The target is a bacterial protein containing an ArsR-type helix-turn-helix domain, and the sequence used here may be only part of the full protein. Its binding site is largely helical, with aliphatic side chains interspersed among polar residues and a few loop positions.

Target sequence: MKTSASKNEIIKRELDQLFGEQNINIEIAAQCLKVMSHPARLRILCALRGGEQTVQNLEYYTGIKQSTLSQHLALLKSRGVLVSRRETTYSFYRFSNDQITQLFDLIKEVFCT

The starting design is a 72-residue minibinder: PPSLLGIILFIPALAALLRAMIAVIRLVDAEQGGTGEEIRRARREAIRQLRNARRAIRRWRRQKRRDEEAAQ

Structure prediction before any mutation:
Amino acid sequence: MKTSASKNEIIKRELDQLFGEQNINIEIAAQCLKVMSHPARLRILCALRGGEQTVQNLEYYTGIKQSTLSQHLALLKSRGVLVSRRETTYSFYRFSNDQITQLFDLIKEVFCT
Amino acid sequence: PPSLLGIILFIPALAALLRAMIAVIRLVDAEQGGTGEEIRRARREAIRQLRNARRAIRRWRRQKRRDEEAAQ
């Protein structure tokens, strides 16, 4: 039961910095986690890690039906996580920038290994 | 079971990850409507926070591996 006062103070300061002093930052972080927390969206992001993919390829790799897949892709695009381009009759999706890709890799390092 | 050092290292790793998330979101926002200077500033901040998070997460993971090896 007894932890040193300095250790409790360090933990409290880290928690205050994370949650207590920057309420706007907590809301932004929660929105990011909400986008990333859905199993279907994680599967989509994993499939895109190797490069851009068509909607048809994403359906194949993730096993998500196209109607549900389209809803998730629209959400990810609206939040700026993904961008799309059209080539003839196909739509291709990719990560919008390298920093989002690096963030996704770090999230995997915390939870998957 | 996690060591005390493993617990102590996890909190800063999580905090650094959350700060990186915020910086990346701000970069995305700047790319959608900001000036070139705002985008460059937001990108530099996102790169810095991603580097900090990577460093903190790797430190925590090294201790986690040590704890798992000691428990076997």

All structures and binding effects described here are inferred by computation, and none is measured. The binder's first helix sets Met21, Val24 and Ile25 against a target surface that includes Ile28, Cys32, Ile100 and Leu103. Its second helix runs along the target from Gln99 to Val110. Each mutant is made from and compared with the current lead, which is initially the starting design.

## Mutant 1: I57N

I57N makes predicted binding much weaker. Ile57, in the binder's second helix, rests against target Leu106 and Val110, whereas the mutant cannot be placed reliably on the target. A polar amide is probably a poor partner for these two aliphatic side chains.

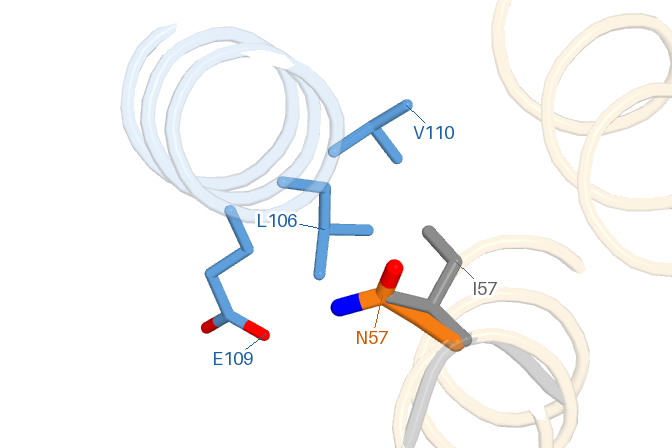
I57N overlaid on the lead's pose, with the old side chain in gray, the new in orange, and target Leu106, Glu109 and Val110 in blue. Only one of the repeated predictions is pictured each time, with dashes for its possible hydrogen bonds; the description keeps to bonds found in a majority of the models.

## Mutant 2: I25F/R61K

With I25F/R61K, predicted binding is much stronger, and this mutant becomes the current lead. Binder residue 25 keeps target Cys32 and exchanges Ile28 for Val81, perhaps because the ring reaches further across the nonpolar surface. At binder position 61, a salt bridge to target Glu109 gives way to a hydrogen bond with its backbone. Neither substitution can be credited separately.

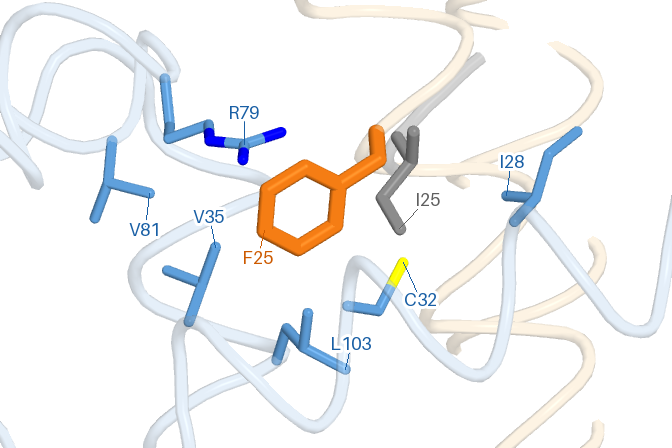
I25F among target Ile28, Cys32 and Val81.

## Mutant 3: I22V/F25M

I22V/F25M strengthens predicted binding, and both substitutions are carried forward. In the first helix, Val22 retains the lead's contacts with target Ile28 and Ala29 and adds Asn25. Binder Met25 stays on target Cys32, leaves Val81 and recovers Ile28. A smaller branched residue one turn from a flexible one may fit this surface better, although contacts also shift elsewhere.

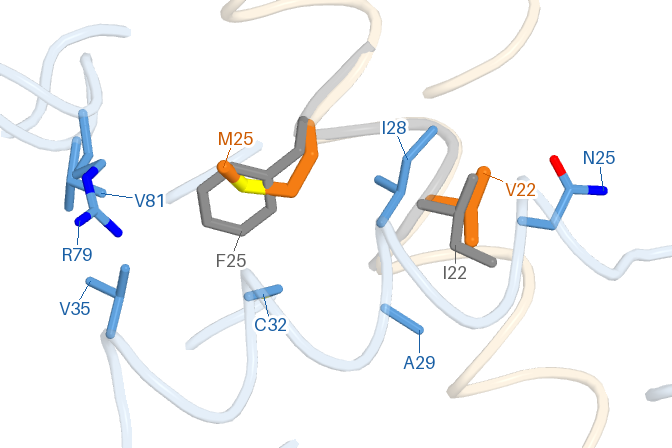
I22V/F25M beside target Asn25, Ile28, Ala29 and Cys32.

## Mutant 4: A20L/V24I

Predicted binding is weaker for A20L/V24I. Binder Leu20 meets target Leu103, which alanine only grazed, and Ile24 keeps valine's target partners, Gln99, Ile100 and Leu103. However, binder Leu50 loses target Leu103 and binder Arg26 loses target Ile28, suggesting that the added bulk displaces existing packing.

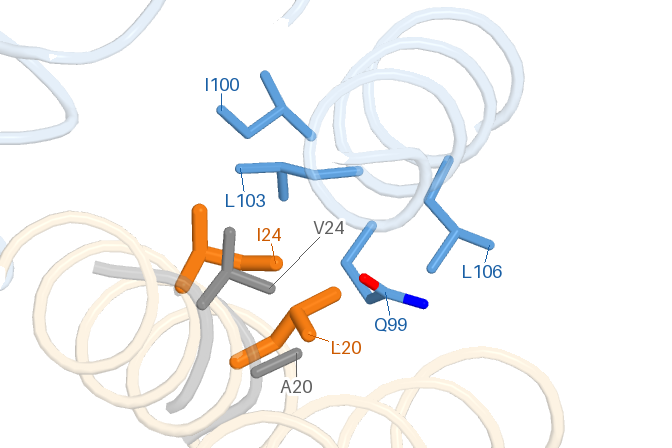
A20L/V24I with target Gln99, Ile100, Leu103 and Leu106.

## Mutant 5: R43E/A53L

The second-helix pair R43E/A53L weakens predicted binding. Leu53 engages target Leu106 more fully than alanine did, but Glu43 nearly gives up arginine's contact with target Gln99. The shortening and charge reversal at position 43 could outweigh the new packing, or the leucine itself could be unfavorable.

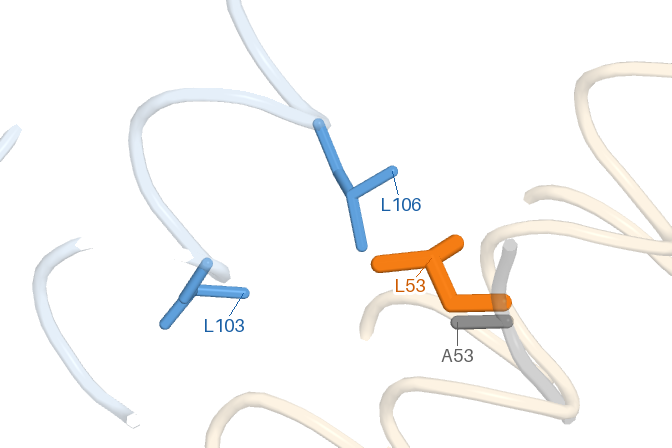
A53L next to target Leu103 and Leu106.

## Mutant 6: A20F/V28Y

A20F/V28Y gives much weaker predicted binding. In the lead, binder Ala20 lies at the edge of target Leu103 and binder Val28 sits against target loop residue Gly80. Two aromatic rings may overcrowd the first helix's binding face, but the mutant yields no dependable complex in which to check this.

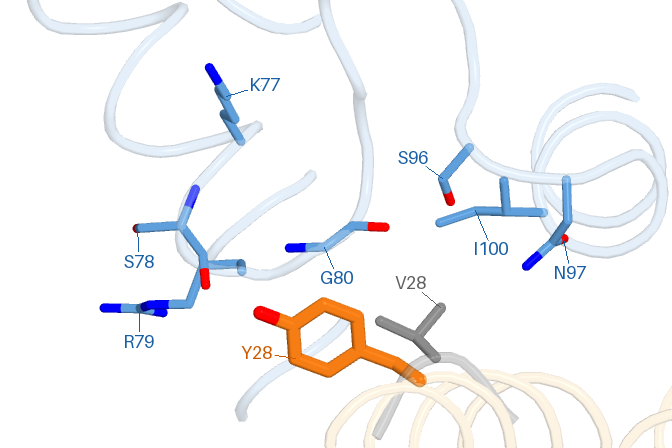
V28Y overlaid on the lead's pose, near target Gly80, Asn97 and Ile100.

## Mutant 7: L50N/I57M

For L50N/I57M, predicted binding is far weaker. Binder Leu50 ordinarily contacts target Gln99, Gln102 and Leu103, while binder Ile57 covers target Leu106 and Val110. The mutant's placement is uncertain. Polarity at one position and loss of a branched shape at the other plausibly disturb the second helix's hydrophobic face.

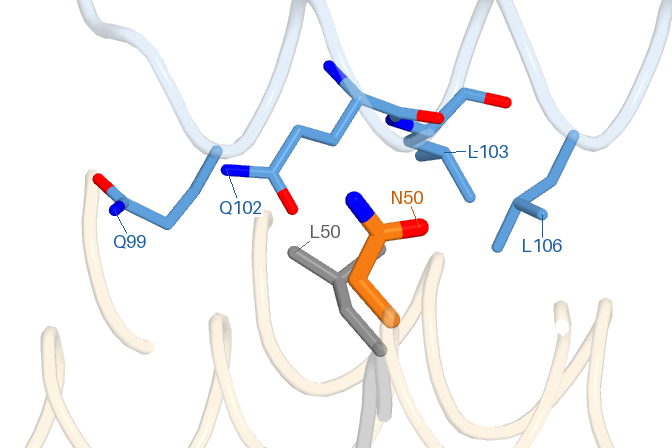
L50N superimposed on the lead's pose, with target Gln99, Gln102, Leu103 and Leu106.

## Mutant 8: V24M/E31F

V24M/E31F sharply weakens predicted binding. Binder Met24 contacts the same target residues as valine, while Phe31 still touches target Asn97 but cannot form glutamate's hydrogen bond. Binder Arg26 also loses target Ile28. The missing polar bond, crowding at position 24, or both may be responsible.

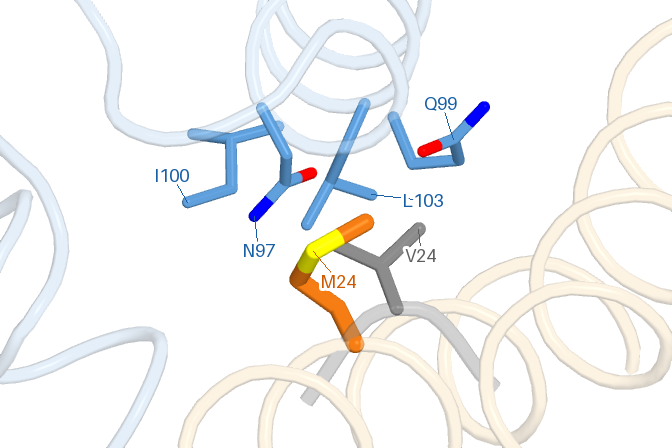
V24M facing target Asn97, Gln99, Ile100 and Leu103.

## Mutant 9: L27A

On its own, L27A leaves predicted binding weaker. Binder Leu27 lies against target Gln99, whereas alanine makes no lasting contact, and binder Glu31 also loses its hold on target Asn97. Leucine's length thus appears useful even against a polar residue, since glutamine offers methylene groups for packing.

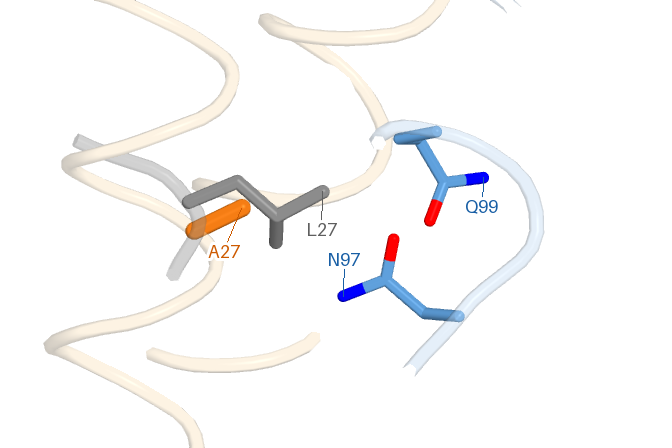
L27A beside target Asn97 and Gln99.

## Mutant 10: R58H

Predicted binding is essentially unchanged by R58H, and the lead keeps arginine. This second-helix position exchanges a salt bridge with target Glu109 for a hydrogen bond, while binder Leu17 and Arg43 gain contacts. Either a neutral polar partner suffices here or those gains compensate.

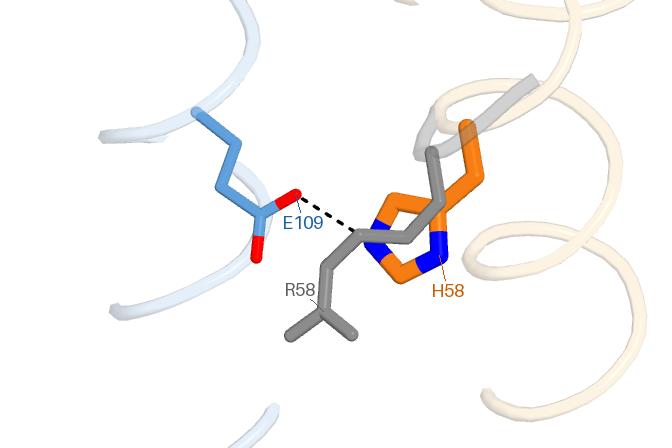
R58H opposite target Glu109.

## Mutant 11: L18Y/V22M

L18Y/V22M results in much weaker predicted binding. In the lead, Leu18 brushes target Phe19 and Ala29, and Val22 nestles among target Asn25, Ile28 and Ala29. Neither replacement maintains a contact, and binder Met25 loses target Ile28 and Cys32. The larger side chains may push this stretch of helix away.

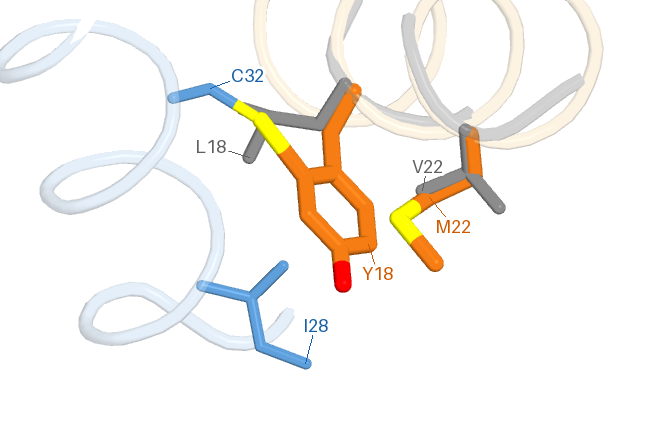
L18Y/V22M near target Ile28 and Cys32, with the lead overlaid on the mutant's pose.

## Mutant 12: V28L

V28L yields stronger predicted binding and becomes the current lead. Where valine reached only target Gly80, leucine also reaches Val81 and Ile100. Nearby, binder Gln32 gains a hydrogen bond to the backbone of target Ser78, and binder Met25 adds target Gln31. One extra carbon seemingly lets residue 28 span the target's loop and adjacent helix.

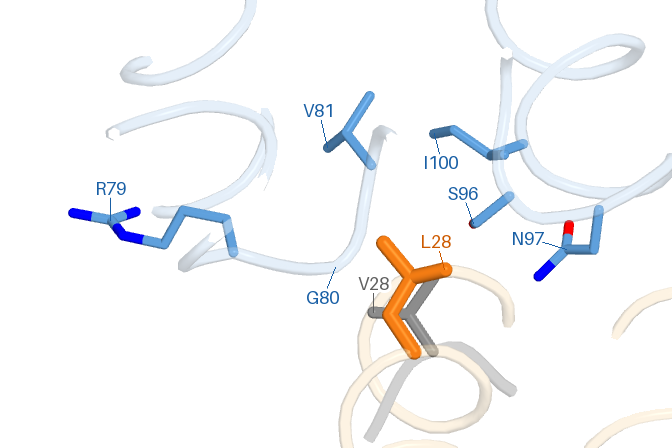
V28L among target Gly80, Val81 and Ile100.

## Mutant 13: L4S/L27A

With L4S/L27A, predicted binding is weaker. Binder Leu4 only skims target Lys7, binder Leu27 rests on target Gln99, and neither replacement stays in contact. The result resembles that of L27A alone in the previous lead, although serine may contribute.

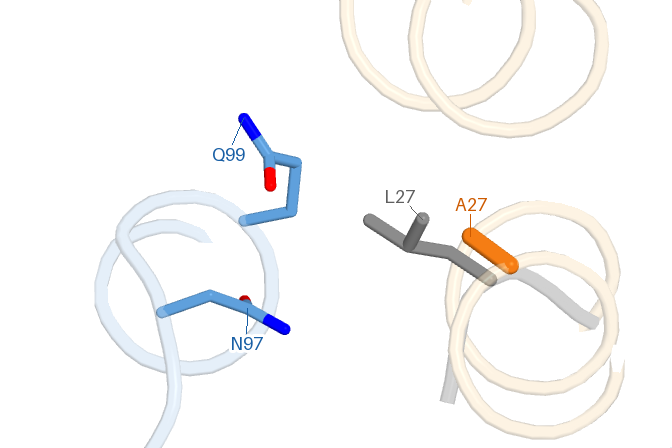
L27A with target Asn97 and Gln99.

## Mutant 14: R26A/L27A

Predicted binding becomes much weaker with R26A/L27A. The two truncations remove contacts with target Ile28 and Gln99, respectively, and binder Leu28 loses target Val81 and Ile100. The penalty exceeds those of the earlier L27A mutants, suggesting that Arg26 contributes packing, probably through its aliphatic stem.

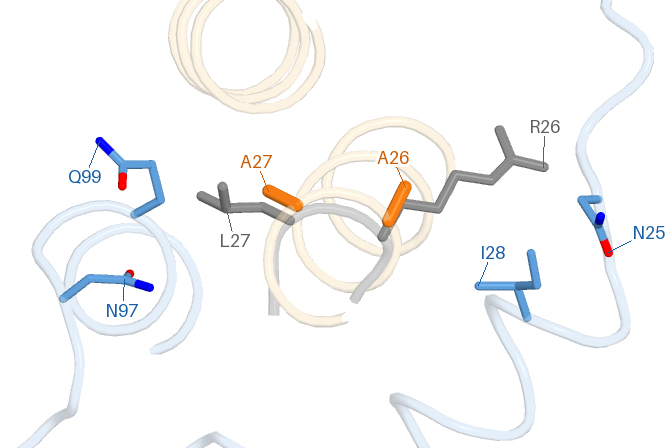
R26A/L27A with target Asn25, Ile28, Asn97 and Gln99.

## Mutant 15: R19K/L27N

R19K/L27N greatly weakens predicted binding. Binder Arg19 hydrogen-bonds to target Gln22 and leans on target Ile24, while binder Leu27 meets target Gln99. No trustworthy arrangement emerges for the mutant. Lysine keeps the charge but lacks arginine's bonding geometry, and asparagine removes nonpolar surface, so either could matter.

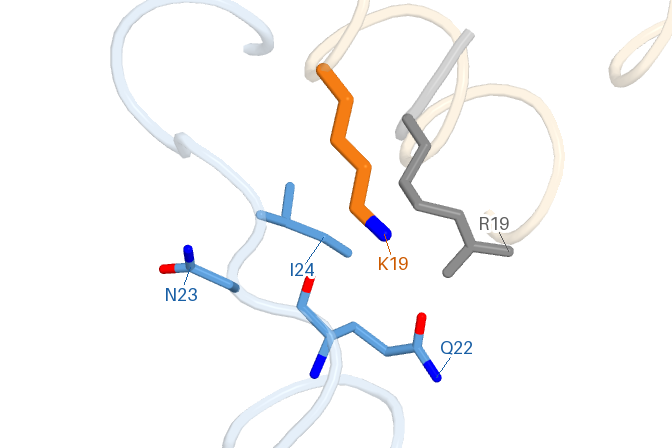
R19K overlaid on the lead's pose, beside target Gln22, Asn23 and Ile24.

## Mutant 16: R19Y/M21W

For R19Y/M21W, predicted binding is much weaker. Binder Trp21 keeps methionine's target partners, Cys32, Leu33, Leu103 and Ile107, and adds Met36. Binder Leu17 gains contacts too, but Tyr19 loses the hydrogen bond to target Gln22, and binder Ile11 and Leu18 shed contacts. Accommodating the indole may shift the helix, though its effect cannot be separated from that of losing arginine.

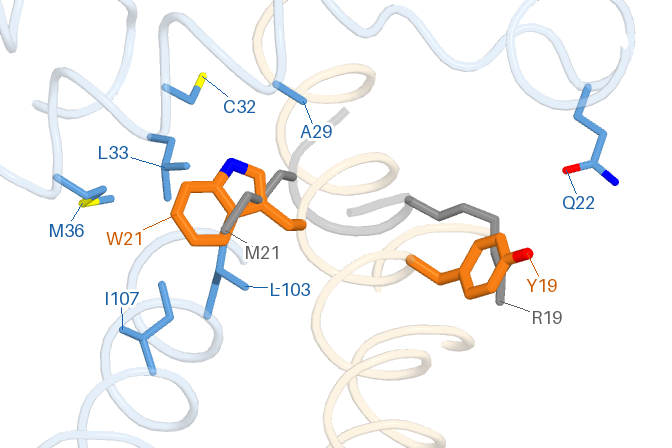
R19Y/M21W with target Gln22, Cys32, Leu33, Met36, Leu103 and Ile107.

## The final design and the target's preferences

The best design overall is mutant 12, which carries I22V/I25M/V28L/R61K relative to the start. Its predicted binding is much stronger than the starting design's, and its interface is modelled with confidence.

Final sequence: PPSLLGIILFIPALAALLRAMVAVMRLLDAEQGGTGEEIRRARREAIRQLRNARRAIRRWKRQKRRDEEAAQ

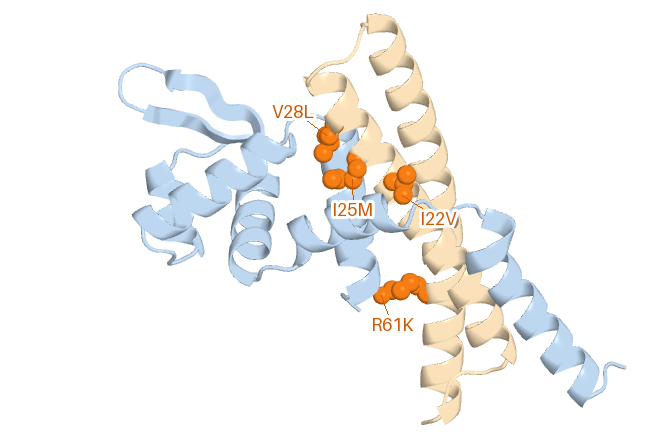
The final complex, with the target in pale blue, the binder in pale orange, and side chains that differ from the start as orange spheres.

The predictions favor a binder face built from moderately sized hydrophobic side chains. On the first helix, flexible Met21 and Met25 flank target Cys32, compact Val22 and Val24 meet target Ala29 and Leu103, respectively, and Leu28 spans target Gly80, Val81 and Ile100. Long side chains at binder positions 26 and 27 reach target Ile28 and Gln99. On the second helix, aliphatic Leu50 and Ile57 cover target Leu103, Leu106 and Val110.

Around this core, the favored design keeps hydrogen bonds from binder Arg19 and Glu31 to target Gln22 and Asn97, and from binder Lys61 to the target backbone. Binder position 58 accepts arginine or histidine. The predictions disfavor asparagine at binder position 57 and truncation at 27. Less directly, because the evidence comes from paired substitutions, they also argue against polarity at 50, replacement of the polar residues at 19 and 31, and added bulk at 18, 20, 21, 22 and 24.